# Substitutions in an antibody Fv against a sunflower SUMO-like domain

The target is the putative rad60/SUMO-like domain, ubiquitin-related domain protein of Helianthus annuus.

Target sequence: MDNKISESGDSIKVIVKDQHDVKMYFMMKKDVPVKKLLLDYCRRQRLVFREVNFLLNGSRFQPHLTPNELEMETGDEFEAMSPVLGGAGA

Starting Fv, numbered sequentially along each chain: VH: EVQLQESGPGLVQPSQSLSITCTVSGFSLSRYEVHWVRQSPGKGLEWLGVILARGKAHYNAAFISRLSISKDNSKSQVFFKMNSLQTNDTAIYFCVRVNGTHLVLFYWGQGTLVTVSA VL: DVLMTQTPLSLPVSLGDQASISCRSSQTLQAYPYGDELEWYLQKPGQSPKLLIYKASNRASGVPDRFSGSGSGTDFTLKISRVEAADLGVYYCFQNLVYPFTFGGGTKLEIK

Predicted structure:
């Protein structure tokens, strides 16, 4: 049953929160680079990706890696630091 | 074929502990999380907790002080332990594997009835 | 914790009637890029629960098209267009966005 429904790969649910603890919840595939999710977050929040410092569970990480490579699980959090850059009017 | 089967004690006296083993087949516990749900006459379905593929657990807040979920990947077994049972803990207890793409409660065990009675 | 409130608690119907069940959450269930993390389950007596609807409006495999889910944010509805005897049992909404995950209180669909 799972194989028929899971035709596009396994997923996790992750959180991106800003410095004010405002959370957005994302579903993503475990074999897709996390940068894709972070770019989507930046687009929705009107931020410039290169101007935001992201942490994963409080630590630095390489955005081109996938959740599988980063050993992520549902409930993991990205923290977006520096909310005033890139988002205002750009 | 994905299968889950719960094995529990049937009858438990008040204040005692409950131990249920969920034996799984057709998938690896290192790859898939397993949830616990119970069904009682008074409260219907209640989500009790989950053990994630890497071993971290999350619990329903009402149960966190008395519930522990663990597993042994090599034995394909998940262990559910709940302390300080009372009569309102009488329920059918299920272990459940999610569908991997949508993370929905899709593969259910048949459930094991636990009766808490003096 | 996210509170899930279902109404009604009991829904007596005649076979062939339309049934409608409401579920409200205490916070938004919106996830990105796809929809709301709201599911509907049916439990018949003596059986394990069965998934009917996921992401608020998608029918699970094998679920008849007389079942439909709708709503977004905090307000969700399950409809059954023509109730059959096989549809009787207890319906639950469930959120799986925020730990701890939570079920609604259930709605018993029963014959008048």
């Amino acid at each position: 049953m799972d194989n028929k429904i899971s035709e596009s790969g396994d997923s996790i649910k992750v959180i991106v929160k800003d410095q004010h603890d405002v959370k957005m919840y994302f579903m993503m595939k475990k074999d897709v680079p996390v940068k894709k999710l972070l770019l989507d977050y930046c687009r929705r929040q009107r931020l410039v990706f290169r101007e935001v410092n992201f942490l994963l569970n409080g630590s630095r990480f390489q955005p081109h890696l996938t959740p599988n490579e980063l050993e992520m699980e549902t409930g993991d959090e990205f923290e977006a630091m520096s909310p005033v850059l890139g988002g205002a009017g750009a | 074929e994905v299968q889950l089967q719960e094995s529990g004690p049937g009858l438990v006296q008040p204040s005692q502990s409950l131990s249920i083993t969920c034996t799984v087949s057709g998938f690896s516990l290192s790859r898939y999380e397993v949830h616990w749900v119970r069904q009682s006459p008074g409260k219907g379905l209640e989500w009790l907790g989950v053990i994630l593929a890497r071993g971290k657990a999350h619990y329903n807040a009402a149960f966190i002080s008395r519930l522990s979920i663990s597993k042994d990947n090599s034995k394909s077994q998940v262990f559910f332990k709940m302390n300080s049972l009372q009569t309102n803990d009488t329920a059918i207890y299920f272990c459940v594997r999610v569908n991997g793409t949508h993370l929905v409660l899709f593969y259910w065990g048949q459930g094991t009835l636990v009766t808490v009675s003096a | 914790d996210v509170l899930m409130t279902q109404t009604p608690l009991s829904l007596p119907v005649s076979l062939g009637d339309q049934a409608s069940i409401s579920c409200r959450s205490s916070q938004t269930l919106q996830a990105y890029p796809y929809g709301d993390e709201l599911e509907w389950y049916l439990q018949k007596p003596g059986q394990s629960p069965k998934l009917l609807i996921y992401k608020a409006s998608n029918r699970a495999s094998g679920v008849p098209d007389r079942f439909s889910g709708s709503g977004s944010g905090t307000d969700f509805t399950l409809k059954i267009s023509r109730v059959e005897a096989a549809d009787l049992g207890v319906y639950y909404c469930f959120q799986n966005l925020v730990y701890p995950f939570t079920f609604g209180g259930g709605t018993k669909l029963e014959i008048k």

All structures and binding outcomes described here are computed, and none comes from an assay.

## The heavy and light loops

Round 1 combines heavy L103Y/F106L with light P33F/L97V, which our calculations indicate strongly disfavors complex formation. In the starting design, the initial baseline, heavy L103 rests against target S11, I12, K13 and M27, heavy F106 against target I5, and light L97 against target Y25. Light P33 grazes target M27, D40 and R44. The variant cannot be placed reliably, so the cause remains unresolved.

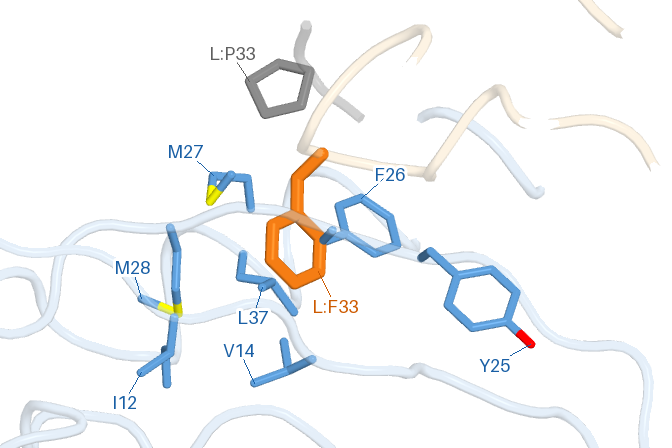
Light P33F is overlaid on the earlier pose near target F26, M27 and L37, with the old side chain gray, the new one orange and target residues blue. Each close-up shows one of several predicted models, with close polar atoms joined by dashes; the discussion ignores those that don't recur across predictions.

Round 2, heavy Y32P/A53N with light Q30Y/Y99L, is predicted to be highly detrimental to binding. The pose shifts, and light 99 leaves target T74 for K23 and Y25. Heavy 53 loses its backbone hydrogen bond to target E73, and heavy L52 its packing there. New salt bridges from heavy R54 and K56 apparently do not compensate.

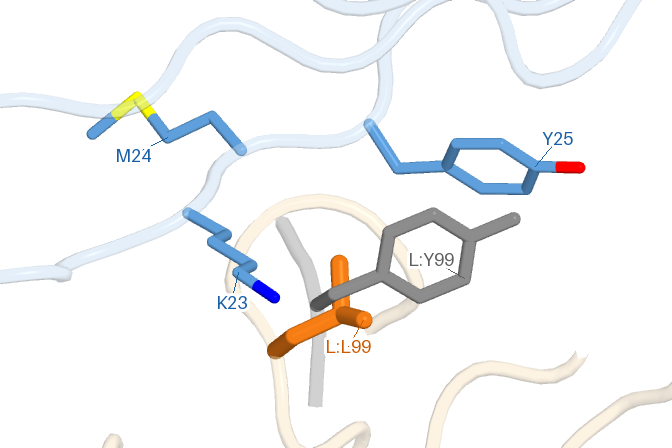
Light Y99L is shown near target K23, M24 and Y25, with the old binder overlaid on the new pose.

With heavy L52Y/N99R/F106W and light E37D in round 3, the Fv is expected to bind far less strongly. Light D37 keeps the salt bridge to target K13, but heavy 99 and 106 both leave target I5, and the shifted pose loses backbone hydrogen bonds to target E73. Uncovering the hydrophobic isoleucine may contribute.

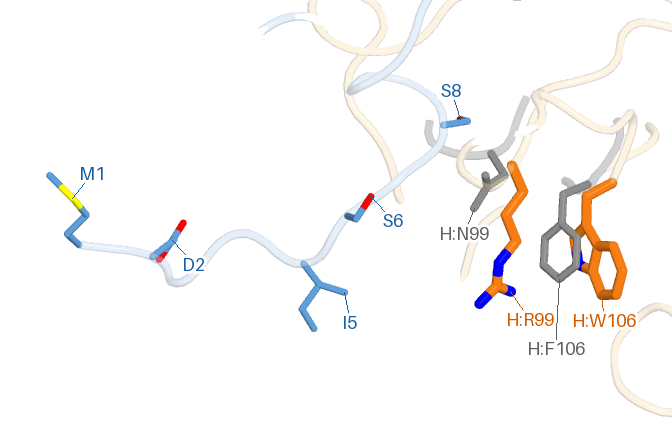
Heavy N99R/F106W is shown near target I5, S6 and S8.

## Around target D10, D40 and Y25

Round 4 tests heavy G100N; predicted affinity increases relative to the baseline. The backbone hydrogen bond with target S11 persists, while the new side chain lies against target D10 and hydrogen-bonds to it. A small amide donor plausibly suits this carboxylate, and the variant becomes the baseline.

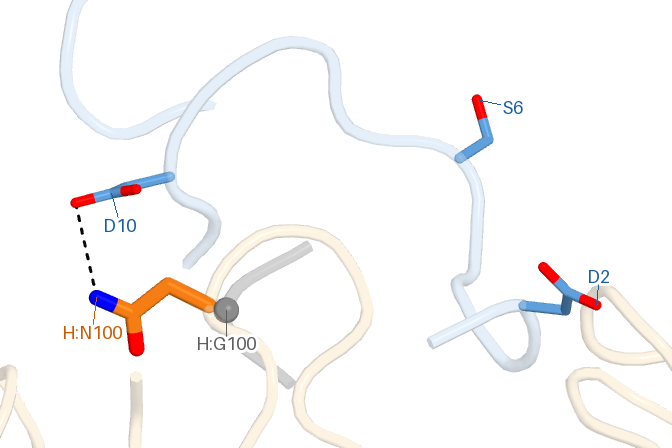
Heavy G100N is shown near target D2, S6 and D10.

In round 5, our calculations indicate that light P33N is roughly neutral toward complex formation. A hydrogen bond to target D40 replaces the backbone bond to target R44. Light Y34 gains contact with target M27 as heavy L103 loses target S11. The exchange appears even, and the baseline keeps proline.

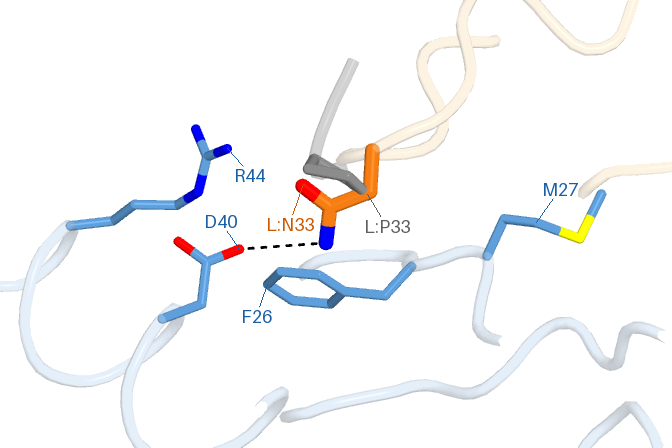
Light P33N is shown near target D40 and R44.

Round 6, heavy K56R with light A31M/V98E/F101Y, is predicted to benefit binding. Where alanine only brushes target Y25, the long, flexible light M31 spreads across target K13, Y25, F26 and M27. Light E98 adds a hydrogen bond to target Y25, light Y101 adds one to target K13, and heavy R56 forms a salt bridge with target D76. Any of these could contribute, and all four enter the baseline.

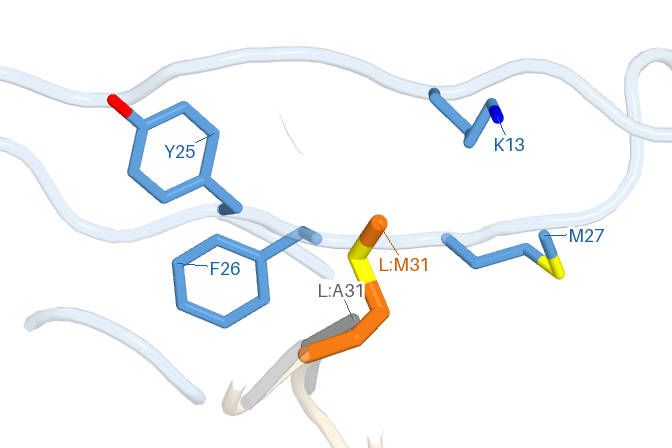
Light A31M is shown near target K13, Y25, F26 and M27.

## CDR-H3 and the target's N-terminal loop

With heavy T101V in round 7, the Fv is expected to bind about as strongly as the baseline. Removing the hydroxyl eliminates hydrogen bonds to the backbone of target S8 and G9, while the residue's own backbone still bonds to target S11. The hydroxyl thus seems dispensable, although valine is not adopted in this round.

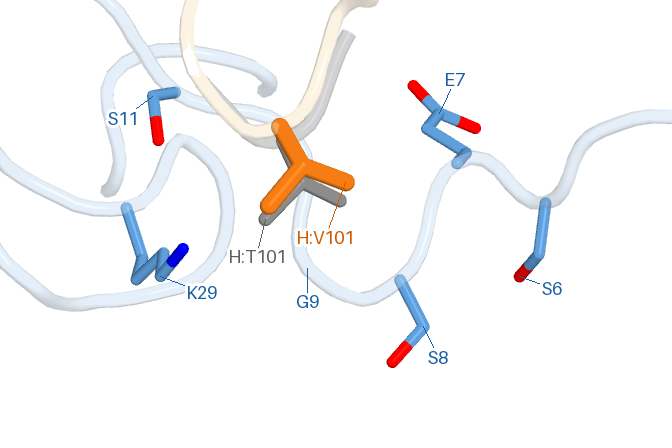
Heavy T101V is shown near target S8, G9 and S11.

Round 8 tests heavy N100F; predicted affinity falls far below the baseline. The ring contacts target D2 and D10, and the backbone bond with target S11 survives, but the hydrogen bond to target D10 disappears. Glycine also lacks that bond, so the large drop may additionally reflect a bulky nonpolar group pressed against carboxylates.

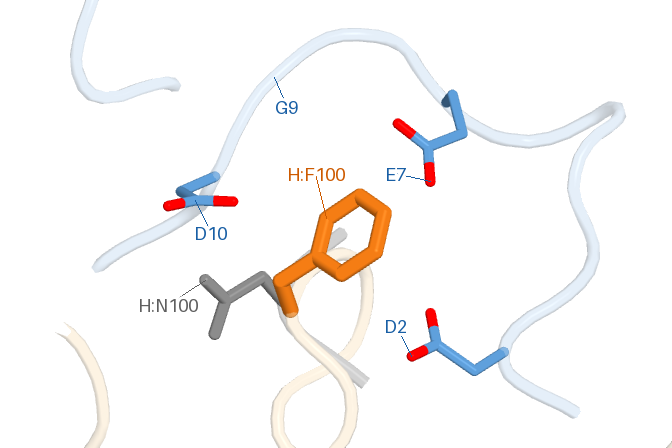
Heavy N100F is shown near target D2 and D10.

In round 9, our calculations indicate that heavy N99D/T101V with light M31A/P33N disfavors complex formation. The pose shifts, heavy 99 leaves target I5, and light 31 retains only a glancing contact with target Y25. Heavy T101V and light P33N are each about neutral in their separate rounds, which casts suspicion on the other two substitutions without distinguishing them.

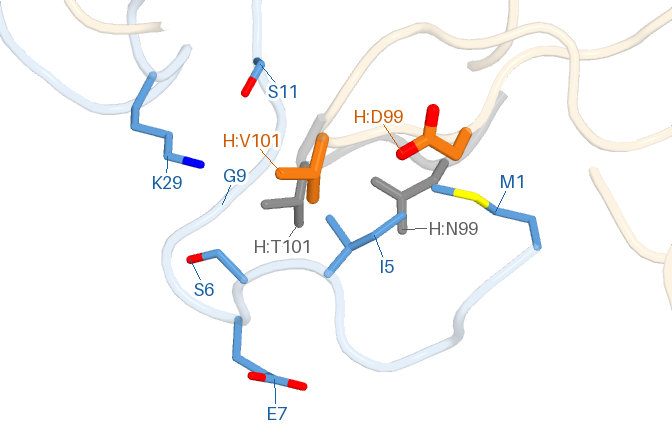
Heavy N99D/T101V is shown near target M1, I5 and S11.

Round 10, heavy Y32K/T101Q/F106S with light L97E, is modelled as detrimental to binding. Heavy K32 gains a salt bridge to target D10, but heavy R31 loses its own. Heavy Q101 lacks threonine's bonds to target S8 and G9, and the small heavy S106 no longer reaches target I5. Light E97 still contacts target Y25, so the heavy substitutions seem the likelier cause.

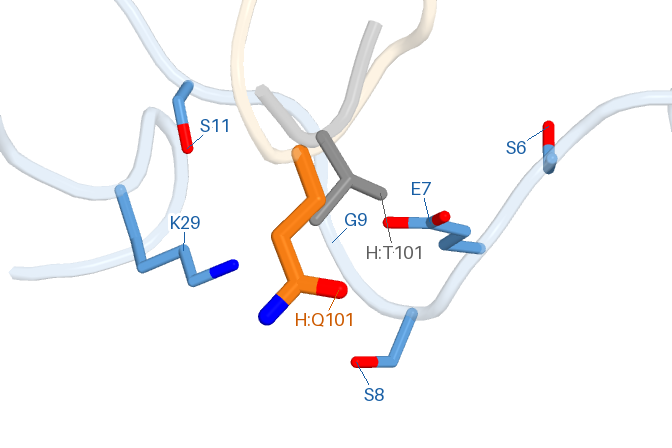
Heavy T101Q is shown near target S8, G9 and S11.

With heavy R56H/R97Y/T101H and light K55F in round 11, the Fv is expected to bind less strongly. In a shifted pose, heavy H101 hydrogen-bonds to target G9 and K29, and heavy H56 to target E73. However, replacing heavy R56 and R97 removes salt bridges to target D76 and E7, respectively. The lost charge pairing may outweigh the new bonds.

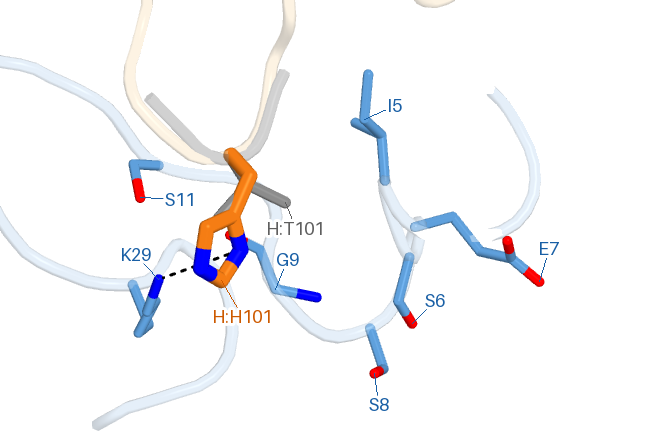
Heavy T101H is shown near target G9, S11 and K29.

Round 12 tests heavy N99P; computed affinity decreases relative to the baseline. Heavy 99 loses its contact with target I5, and heavy L103 withdraws from target S11. Proline may constrain the loop, but arginine and aspartate also lose the isoleucine contact, suggesting that asparagine fits this position particularly well.

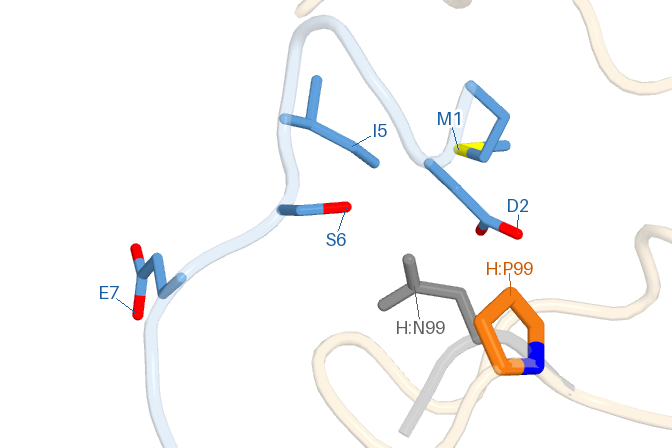
Heavy N99P is shown near target I5, S6 and E7.

## The light loops and CDR-H3 around the target's strands

In round 13, our calculations indicate that light N96A is about neutral toward complex formation. In the baseline this residue hydrogen-bonds to target K13 through its backbone, which alanine can do equally well. The bond from light Y101 to target K13 disappears at little apparent cost. The baseline is unchanged.

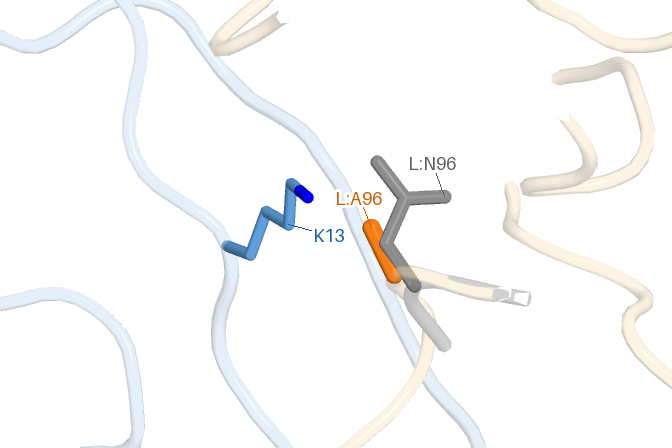
Light N96A is shown near target K13.

Round 14, heavy T101V with light P33N/E37A/N58T, is predicted to be beneficial for binding. Heavy V101 trades hydrogen bonds to target S8 and G9 for packing against target S6. Light N33 bonds to target D40 in place of R44, and light Y34 meets target M27. Light A37 gives up the salt bridge to target K13, while light 58 has no persistent contact before or after.

Since heavy T101V and light P33N are about neutral alone, the gain may come from the other two substitutions or from the combination; the contacts do not explain it. All four are carried forward.

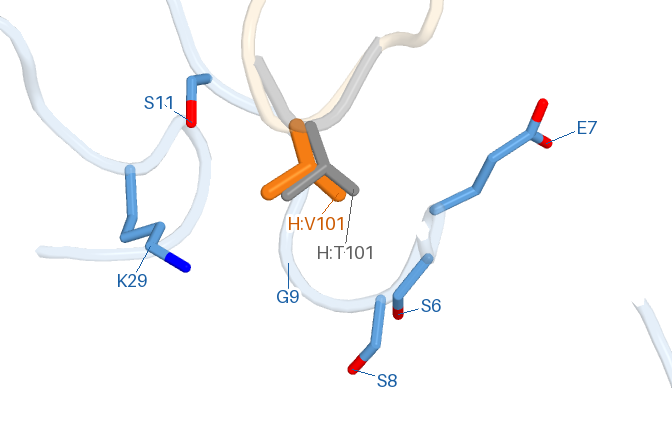
Heavy T101V is shown near target S6, S8, G9 and S11.

With heavy Y32R and light N33H/S61T/N96S in round 15, the Fv is expected to bind about as strongly as the baseline. Heavy R32 forms a salt bridge with target D10, light H33 keeps the bond to target D40 while reaching F26, and light S96 adds a bond to target K13. Light T61 loses contact with target K4. The added contacts bring no clear gain, and the baseline stands.

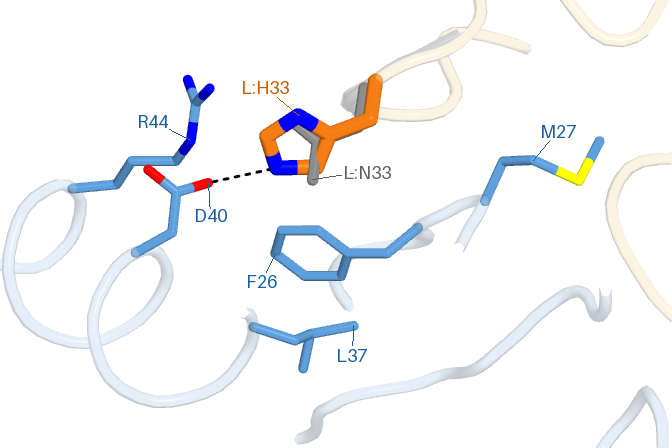
Light N33H is shown near target F26 and D40.

Round 16 tests heavy L103H with light Y32T/N33Y/Y34S; predicted affinity decreases sharply. Heavy 103 exchanges packing against target I12 and K13 for hydrogen bonds to target S11 and T74. Light T32 loses the backbone pairing with target M27, although light Y33 gains contacts with target F26 and R44. The new polar bonds may be poor replacements for leucine packing and backbone pairing.

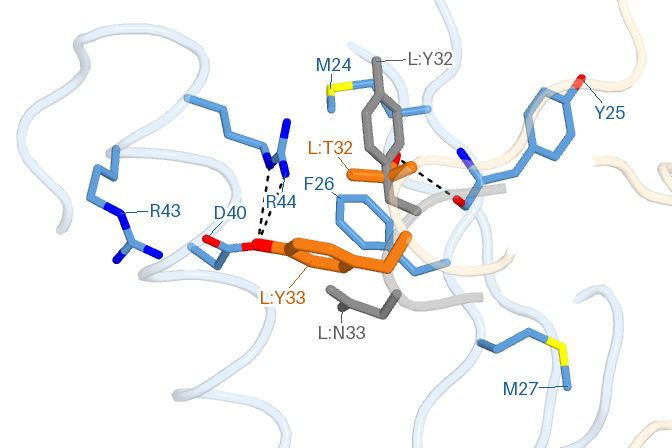
Light Y32T/N33Y is shown near target Y25, F26, M27, D40 and R44.

In round 17, our calculations indicate that heavy R97T is roughly neutral toward complex formation. Although heavy R97 pairs with target E7 in an earlier baseline, it has no stable partner in this one, and neither does threonine. That probably explains the tolerance, and arginine is retained.

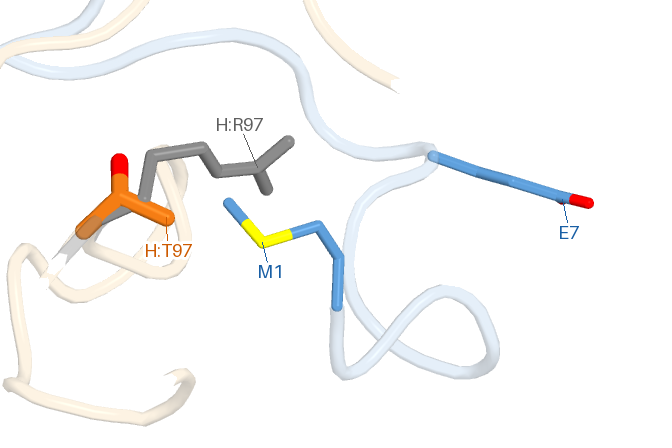
Heavy R97T is shown near target M1 and E7.

Round 18, heavy L52F with light Y32S/N96I/Y101W, is predicted to be strongly detrimental to binding. Light S32 preserves backbone pairing with target Y25 and M27 but loses the ring's contacts with target M24 and R44. Heavy F52 still meets target E73, and light I96 and W101 remain beside target K13. Loss of the tyrosine is a plausible cause, although added bulk at the other positions could also matter.

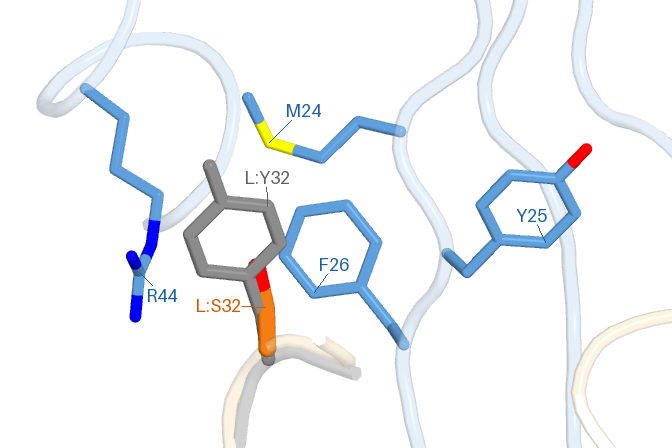
Light Y32S is shown near target M24, Y25, F26 and R44.

## The whole interface

The best design is the round 14 variant, which is predicted to bind far better than the start and has a confidently modelled interface. It carries heavy K56R/G100N/T101V and light A31M/P33N/E37A/N58T/V98E/F101Y.

Final sequence: VH: EVQLQESGPGLVQPSQSLSITCTVSGFSLSRYEVHWVRQSPGKGLEWLGVILARGRAHYNAAFISRLSISKDNSKSQVFFKMNSLQTNDTAIYFCVRVNNVHLVLFYWGQGTLVTVSA VL: DVLMTQTPLSLPVSLGDQASISCRSSQTLQMYNYGDALEWYLQKPGQSPKLLIYKASTRASGVPDRFSGSGSGTDFTLKISRVEAADLGVYYCFQNLEYPYTFGGGTKLEIK

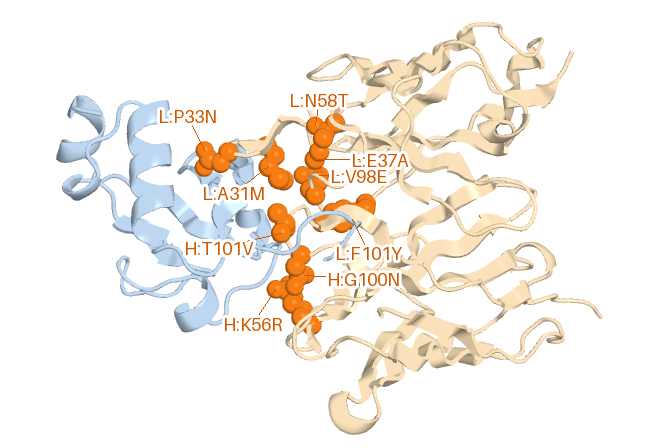
The final complex is shown with the target pale blue, the binder pale orange and side chains that differ from the start as orange spheres.

Along the target's N-terminal loop, the predictions favor asparagine at heavy 100, which bonds to target D10 and S11, and at heavy 99, which joins heavy H102 and F106 around target I5. Both preferences have support from single substitutions.

Along the target's strands, they favor substantial nonpolar or aromatic side chains: heavy L103 against target I12 and K13, and light M31 and Y32 across target M24 to M27, with backbone pairing intact. Heavy L52 and R54 cover target E73, and light E98 offers a hydrogen-bond acceptor to target Y25. These assignments rest on contacts and combined substitutions, so they are less certain. Heavy 97 and 101 and light 33 and 96 each tolerate an alternative, and the salt bridge from light 37 to target K13 appears unnecessary.

The predictions argue against phenylalanine at heavy 100 and proline at heavy 99 and, more tentatively, against shrinking light M31 or Y32 or replacing heavy L52, L103 or F106. They tend to favor added polar contacts only where the existing packing and backbone pairing are largely preserved.